# Fitting a minibinder to a Bet v 1 family protein

The surface this binder covers runs from a pair of strands, over a glycine- and proline-rich loop, to an acidic patch and the hydrophobic side chains of two short helices. It belongs to a Bet v I/Major latex protein domain-containing protein from a flowering plant.

Target: MKGQLSHELEVNVPAGQAWELYGTIKLVKLVEKEYDTVEEIEVVEGDGGVGTILHIKFKPGTPGFAGYKEKFIEIDNEKRVRVTDVVEGGYLDVGFTLFRVIFEIIEKGSDSCIIKSTIEYELREEAAANASFVSIDTVAKIAEISKNYLLNNRD

Starting binder, 91 residues: SEEEKVEKEMKELFEKVKDLSKEEIEEKLKTSDYREKYQRFLGRYIFAFLPGEDAVKLQTPENFMKLQEKFVDFVVNGGKKEDVKDFLKSQ

Folding the sequences together gives this model.
Amino acid sequence: MKGQLSHELEVNVPAGQAWELYGTIKLVKLVEKEYDTVEEIEVVEGDGGVGTILHIKFKPGTPGFAGYKEKFIEIDNEKRVRVTDVVEGGYLDVGFTLFRVIFEIIEKGSDSCIIKSTIEYELREEAAANASFVSIDTVAKIAEISKNYLLNNRD
Amino acid sequence: SEEEKVEKEMKELFEKVKDLSKEEIEEKLKTSDYREKYQRFLGRYIFAFLPGEDAVKLQTPENFMKLQEKFVDFVVNGGKKEDVKDFLKSQ
Repeated sequence: MKGQLSHELEVNVPAGQAWELYGTIKLVKLVEKEYDTVEEIEVVEGDGGVGTILHIKFKPGTPGFAGYKEKFIEIDNEKRVRVTDVVEGGYLDVGFTLFRVIFEIIEKGSDSCIIKSTIEYELREEAAANASFVSIDTVAKIAEISKNYLLNNRD
Repeated sequence: SEEEKVEKEMKELFEKVKDLSKEEIEEKLKTSDYREKYQRFLGRYIFAFLPGEDAVKLQTPENFMKLQEKFVDFVVNGGKKEDVKDFLKSQ
């Protein structure tokens, strides 16, 4: 079984500024600070480039997964695309064979952009009911946090 | 194999708690590190060892989350690794 969800949020900042956040470790640090259910995001390996491995840990009492590891698979600075896969735990423990987040910054004009967040996933057929674990809310909340940050830190 | 890895993780989980009091087990299993360990164990065990009808019942996010609370109670009340399959079937 395969599926995909997408979210778009328009932000009145230049695409380059949004990409400085989304294309580097800065997004990870912002999420760790501002995302209310996140306890810690440990950089297990790497420095924010391709091959970086993160261990996302959620606060005690948070519904759902307590944590999982994800890896930066692709960072394309020209297309402003970052691809991240879950590589250990979380979704992989409940029948997912792929859980991939794609962040893309789409230029709208010189002073605005779109933050596009896509979840691509694959499930073992016997686990098809677990598609209900997939929600766009996490990446949409990241986009809202990022929008607030970008608007408050304009150059 | 996946089955061997799951059996090893189960053994390690139960070894860590075998000499602890009920209160100590409850405290240990509430930590973020141990929640991640038994979530991983439960998820993988379901797909490795449970018959399909029993596995389907436990696959929803709501039921998986309720299972975690009941698993803690199972271990706190002296549940053994040998009883895990029957415990899961009863949920």

Every structure and every verdict on binding here comes from prediction, not measurement. Each new design is made from the best design so far and compared with it.

## The Val94 patch and the Pro63 loop

The first design has histidine in place of Arg44 and arginine in place of Phe47, both in the binder's helix 3. Predicted binding is essentially unchanged, so the starting design stays. His44 rests against target Asp93, which Arg44 only grazes. Arg47 keeps the phenylalanine's contacts with target Val94 and Gly95, loses Ala127 and hydrogen-bonds to the Asp93 backbone. It also brings its positive charge near target Arg124, which may offset the gains.

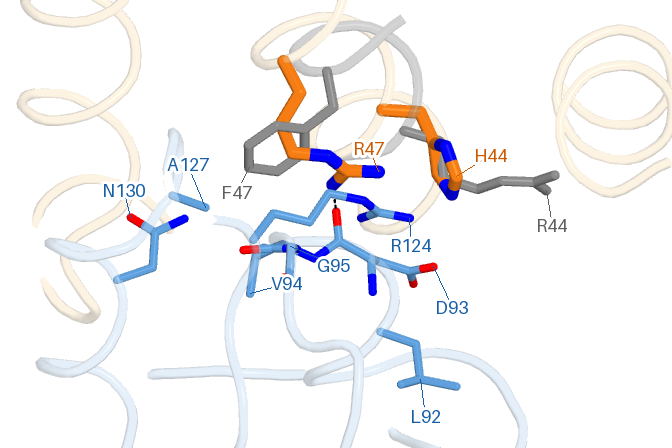
Arginine in place of Phe47 and histidine in place of Arg44 near target Asp93, Val94 and Arg124, with old side chains gray, new ones orange and target residues blue. Throughout, dashed lines are the polar contacts of just the one model drawn; the text follows the consensus of the predictions, so the two can differ.

With isoleucine in place of Gln39 and tyrosine in place of Pro61, the binder comes out far behind in the prediction. No reliable pose emerges, so only the old contacts offer clues. Gln39 hydrogen-bonds to the target backbone at Gly64 and Ala66, which isoleucine's side chain cannot do. Pro61 sits against target Ser132 and Phe133, where a tyrosine may not fit.

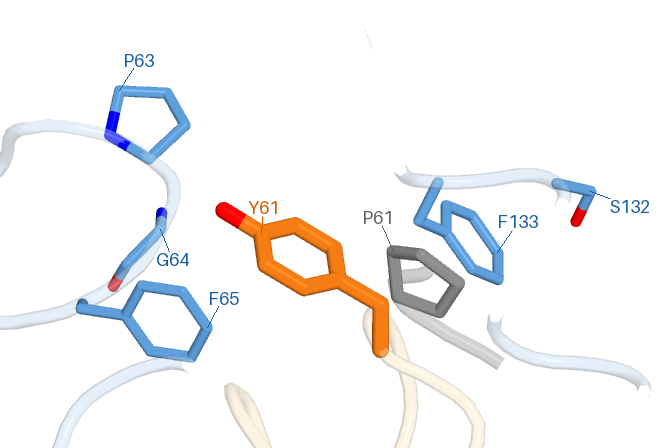
Tyrosine in place of Pro61, with target Pro63, Ser132 and Phe133.

Leucine in place of Phe47, together with tyrosine in place of Met65, is favored by the calculation, and this becomes the best design so far. Leu47 retains only target Val94, while Tyr65, in helix 5, reaches target Gly61 instead of Pro63 and Gly64. The binder's Arg35 moves its hydrogen bond from the backbone of target Thr62 to that of Phe58 and meets Pro60, and Arg44 gains a backbone-to-backbone bond with target Asp93. The whole interface may sit better, but neither mutation can be credited alone.

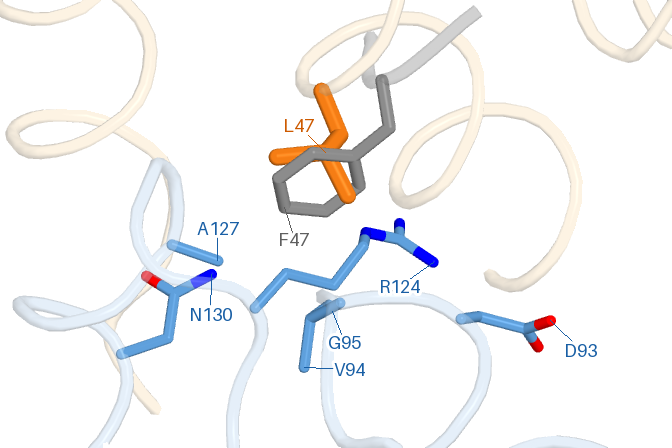
Leucine in place of Phe47, with target Val94, Gly95 and Ala127.

## Around His55 and Asp93

A design with aspartate in place of Glu36 and tryptophan in place of Phe64 is expected to be a much weaker binder. The shorter Asp36 still hydrogen-bonds to target His55 but gives up its packing there and against Ala66 and Gly67. Trp64 touches the same target residues as before: Phe65, Val94 and Phe133. Its larger ring may push the partners apart, since the binder's Gln39 and Arg44 also lose bonds to the target backbone.

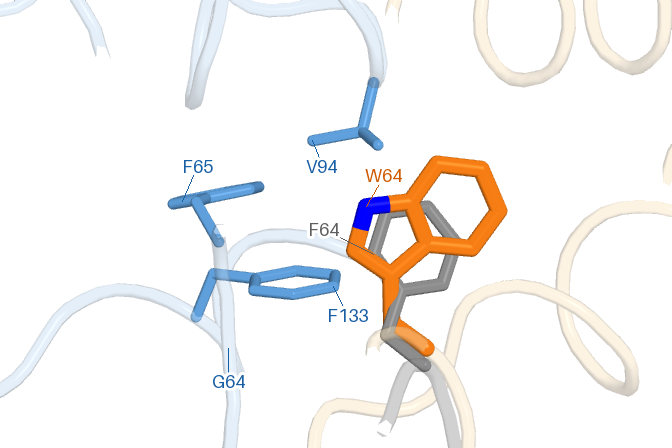
Tryptophan in place of Phe64 among target Phe65, Val94 and Phe133.

Lysine in place of Arg40 and leucine in place of Arg44 leave predicted binding about where it was, and are not kept. Arg40 forms salt bridges with target Glu88 and Asp93, whereas Lys40 pairs only with Asp93. Leu44 preserves the arginine's packing and backbone bond with that aspartate. A positive charge at binder position 40 thus seems enough for this patch.

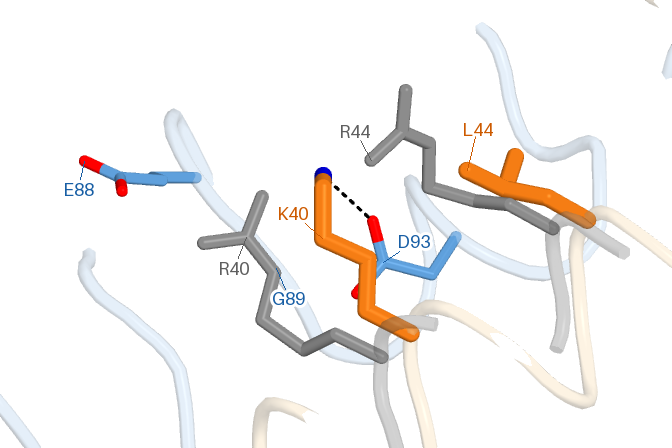
Lysine in place of Arg40 and leucine in place of Arg44, facing target Glu88, Gly89 and Asp93.

## The loop into helix 5 and the neighboring contacts

Alanine in place of Gln59 and serine in place of Pro61 are computed to be strongly unfavorable, and the complex cannot be modelled with confidence. Gln59, in the loop before helix 5, hydrogen-bonds to target Asn130 and lies against Val94 and Phe133. Pro61 fits between target Pro63 and Phe133, with a backbone bond to Gly64. The replacements offer less surface, and serine lacks proline's rigidity, either of which could loosen this corner.

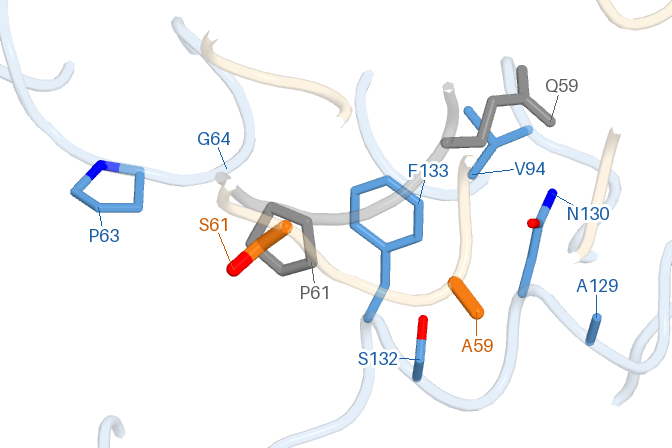
Alanine in place of Gln59 and serine in place of Pro61, laid onto the earlier design's pose near target Pro63, Asn130 and Phe133.

The next design carries histidine in place of Glu36 and tyrosine in place of Thr60. Predicted binding is sharply reduced, again without a dependable pose. The mutations remove the glutamate that bonds to target His55 and put a large ring where threonine only skims target Ser132 and Phe133. Which matters more is unclear.

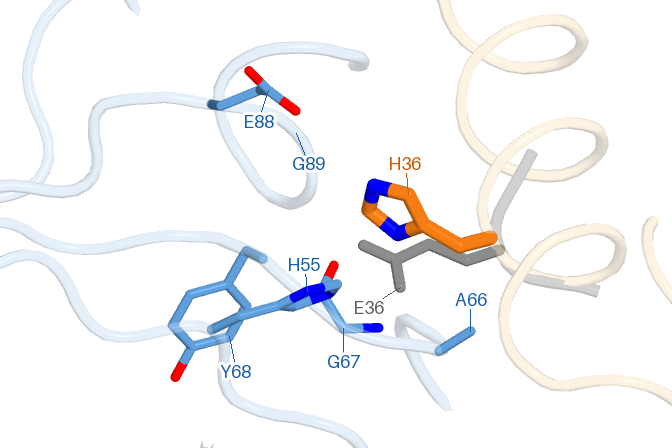
Histidine in place of Glu36, with target His55, Ala66 and Gly67.

Glutamate in place of Gln59, paired with phenylalanine in place of Tyr65, comes out behind in the prediction. Glu59 makes a backbone hydrogen bond with target Ser132 but loses Val94, Asn130 and Phe133, plausibly because a charge suits that largely nonpolar spot poorly. The binder's new Phe65 turns from target Gly61 toward Gly64, Phe65 and Phe133.

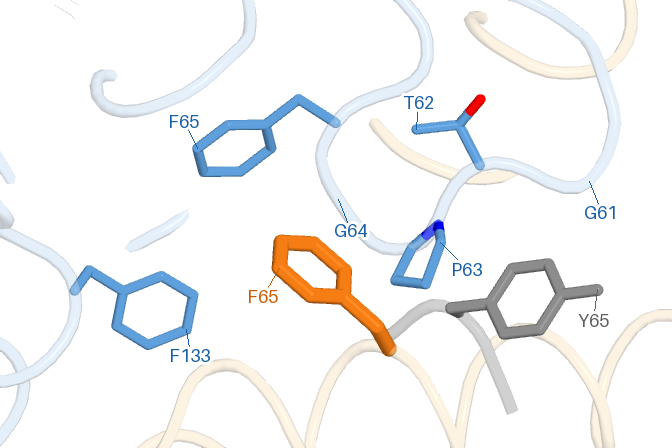
Phenylalanine in place of Tyr65, beside the target's Gly61 to Phe65 loop and Phe133.

The calculation strongly disfavors aspartate in place of Leu47 combined with lysine in place of Gln59. Asp47 gains a salt bridge with target Arg124 but abandons Val94. Lys59 touches that valine and bonds to the target's Asp93 backbone, yet loses Asn130 and Phe133, while the binder's Arg44 lets go of Asp93. The new polar contacts apparently cannot repay these losses.

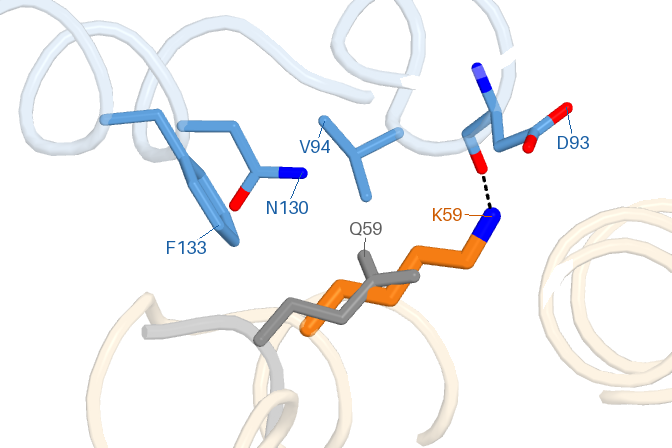
Lysine in place of Gln59, with target Asp93, Val94, Asn130 and Phe133.

With phenylalanine in place of Arg35 and methionine in place of Gln39, predicted binding is greatly reduced. The original helix 3 side chains hydrogen-bond to the target backbone, Arg35 at Phe58 and Gln39 at Gly64 and Ala66. Their replacements merely touch Ala66. Exposed backbone needs polar partners, which probably explains why hydrophobic bulk is a poor trade here.

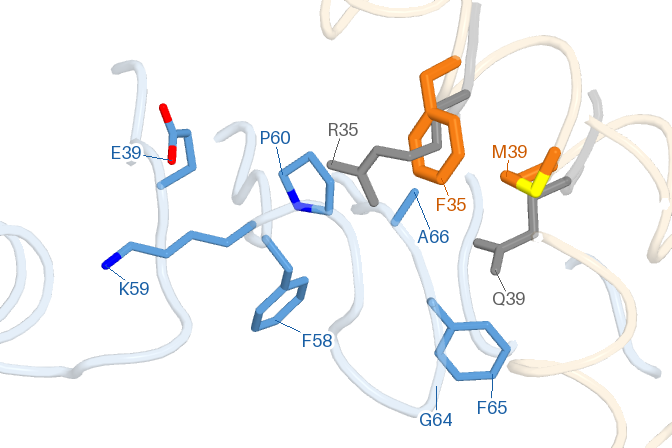
Phenylalanine in place of Arg35 and methionine in place of Gln39, along target Phe58, Pro60, Gly64 and Ala66.

Leucine in place of Gln59, with phenylalanine once more in place of Tyr65, comes out level in the prediction and is not carried forward. Leu59 holds on to target Val94, though not Asn130 or Phe133, and the phenylalanine settles as it did before. This design differs from the Glu59 design only at position 59, so leucine is preferred to glutamate there, perhaps because it covers the valine without bringing a charge.

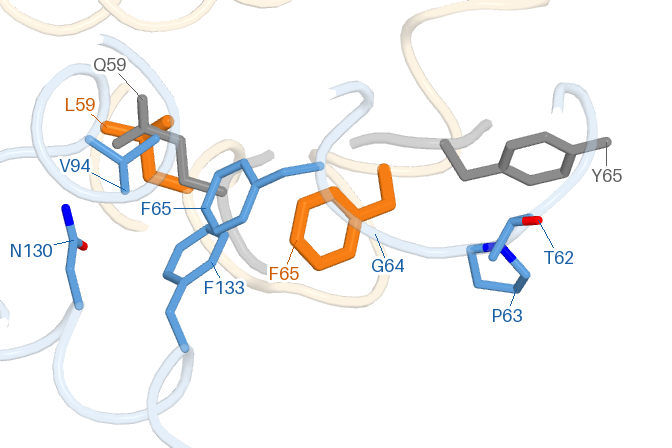
Phenylalanine in place of Tyr65 and leucine in place of Gln59, near target Gly64, Phe65, Val94 and Phe133.

Histidine in place of Leu47 and glutamate in place of Pro61 give what is expected to be a far weaker binder, with no trustworthy pose. Both put polar groups against nonpolar target surface, at Val94 and between Pro63 and Phe133. Every design so far that replaces Pro61 has lost its pose, though each carries another mutation too.

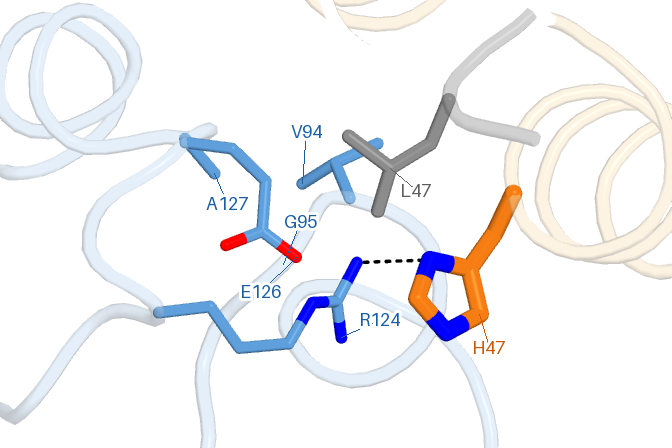
Histidine in place of Leu47, with target Val94, Arg124 and Ala127.

## From the His55 strand to Phe133

A design with tyrosine in place of Ser32 and aspartate in place of Glu36 comes out ahead in the prediction and becomes the best design so far. Ser32 hardly reaches the target, whereas Tyr32 hydrogen-bonds to His55 and lies across it and Lys57, Ala66 and Gly67. Asp36 withdraws almost entirely, and the binder's Arg44 gains a salt bridge with target Asp93. The tyrosine appears to take over the glutamate's role, which could explain why Asp36 is acceptable here but was part of a setback alongside Trp64.

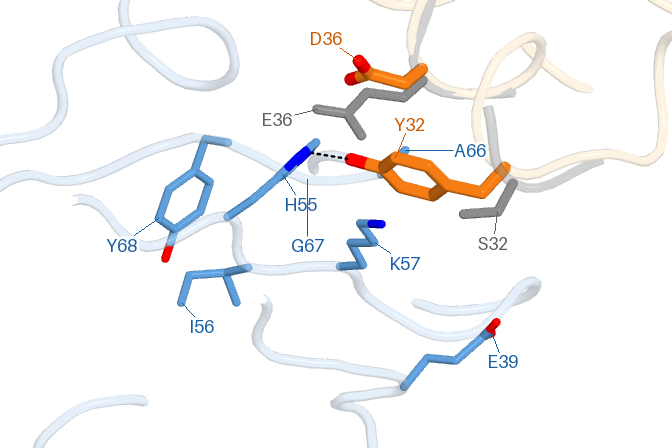
Tyrosine in place of Ser32 and aspartate in place of Glu36, with target His55, Lys57, Ala66 and Gly67.

Alanine in place of Leu47 and isoleucine in place of Glu62 are computed to be highly unfavorable. Ile62 gains packing against target Pro63, but Ala47 is too short to reach Val94. The binder's Gln59 and Phe64 lose that valine as well, suggesting that these side chains support one another around it.

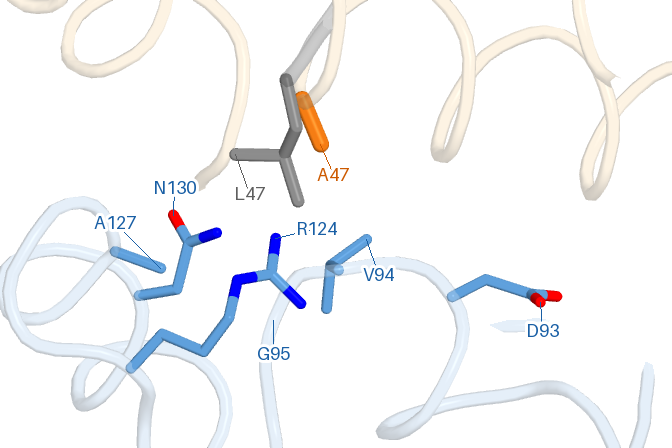
Alanine in place of Leu47, with target Asp93, Val94 and Arg124.

Predicted binding is reduced with asparagine in place of Gln59 and leucine in place of Lys85. Binder position 85, in helix 6, has no lasting target contact in either form. Asn59 keeps target Asn130 and Phe133 and adds a backbone bond with Ser132, but falls short of Val94, which the binder's Leu47 and Phe64 also lose. The shorter amide is the likelier cause.

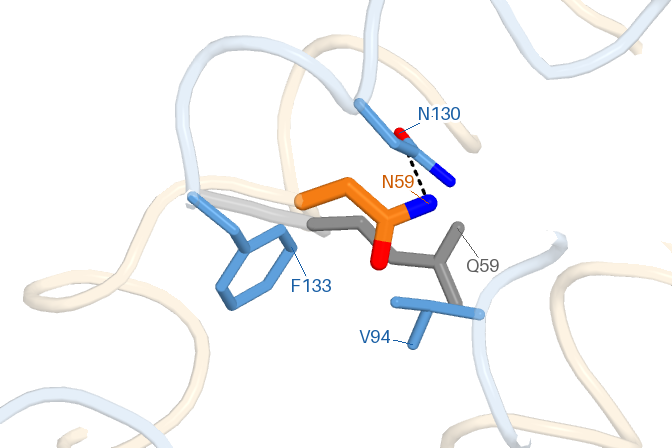
Asparagine in place of Gln59, with target Val94, Asn130 and Phe133.

With asparagine in place of Arg40 and tyrosine in place of Arg44, the design falls far behind in the prediction. Asn40 still touches target Asp93 and Tyr44 only brushes it, while the salt bridges to Glu88 and Asp93 vanish. The binder's Glu2 also ends up near Asp93, like charge beside like. Unlike the Lys40 design, this one has no positive charge at either position, a probable reason for the drop.

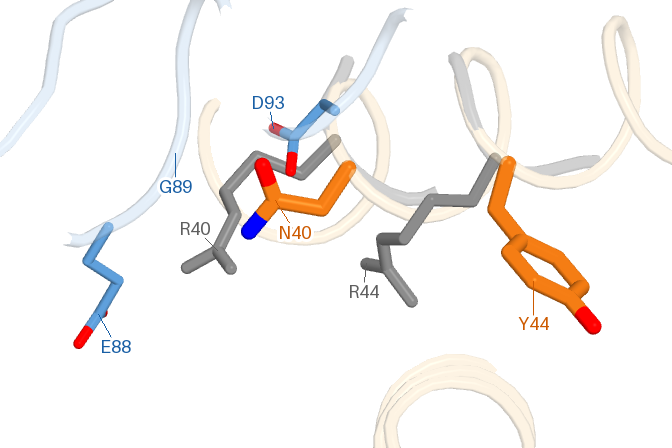
Asparagine in place of Arg40 and tyrosine in place of Arg44, facing target Glu88, Gly89 and Asp93.

Leucine in place of Phe64 and lysine in place of Tyr65 are heavily disfavored by the calculation. Leu64 keeps target Phe133 but loses Phe65 and Val94. Lys65 reaches only target Gly61, where the tyrosine by now also covers Thr62 and Pro63, and the binder's Arg44 loses its bonds to target Asp93. The broad aromatic rings seem to fill this region better.

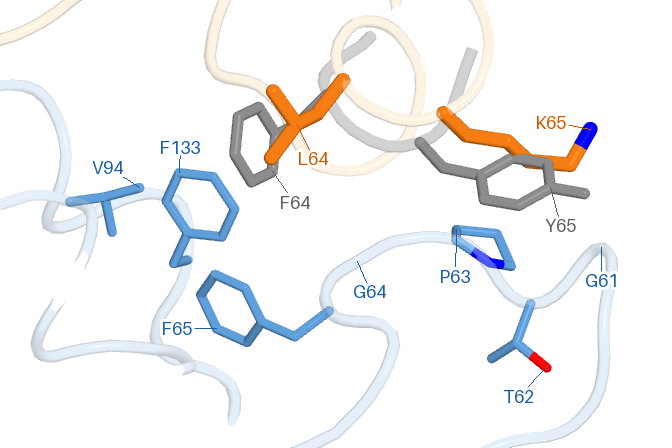
Leucine in place of Phe64 and lysine in place of Tyr65, with target Gly61, Pro63, Phe65, Val94 and Phe133.

## What the target wants from a binder

The best design overall carries Tyr32, Asp36, Leu47 and Tyr65. It is expected to be a much stronger binder than the start, and its interface is modelled with confidence.

Final binder: SEEEKVEKEMKELFEKVKDLSKEEIEEKLKTYDYRDKYQRFLGRYILAFLPGEDAVKLQTPENFYKLQEKFVDFVVNGGKKEDVKDFLKSQ

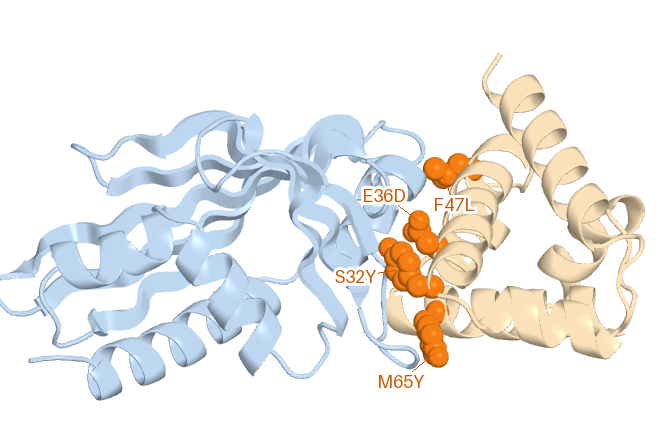
The whole final complex, with the target pale blue, the binder pale orange and the side chains that differ from the start as orange spheres.

Because the mutations come in pairs, preferences at single positions are mostly inferred. Along the binder's helix 3, the predictions favor tyrosine at 32, paired with aspartate at 36, to cover target His55. They favor the hydrogen-bonding Arg35 and Gln39 against the target's exposed backbone, and a positive charge at 40 for its acidic patch. Binder position 44 is more tolerant while that charge remains.

Around target Val94 and Phe133, the predictions favor binder side chains long enough to reach the valine: leucine at 47, glutamine or leucine at 59 and phenylalanine at 64. Against the target's Pro63 loop, they favor proline at 61 and an aromatic ring at 65.

The calculation disfavors designs that put nonpolar side chains at binder positions 35 and 39, neutralize both 40 and 44, replace Pro61 or resize Phe64. It also argues against charging or shortening position 59, and against any trade that pulls the binder away from target Val94.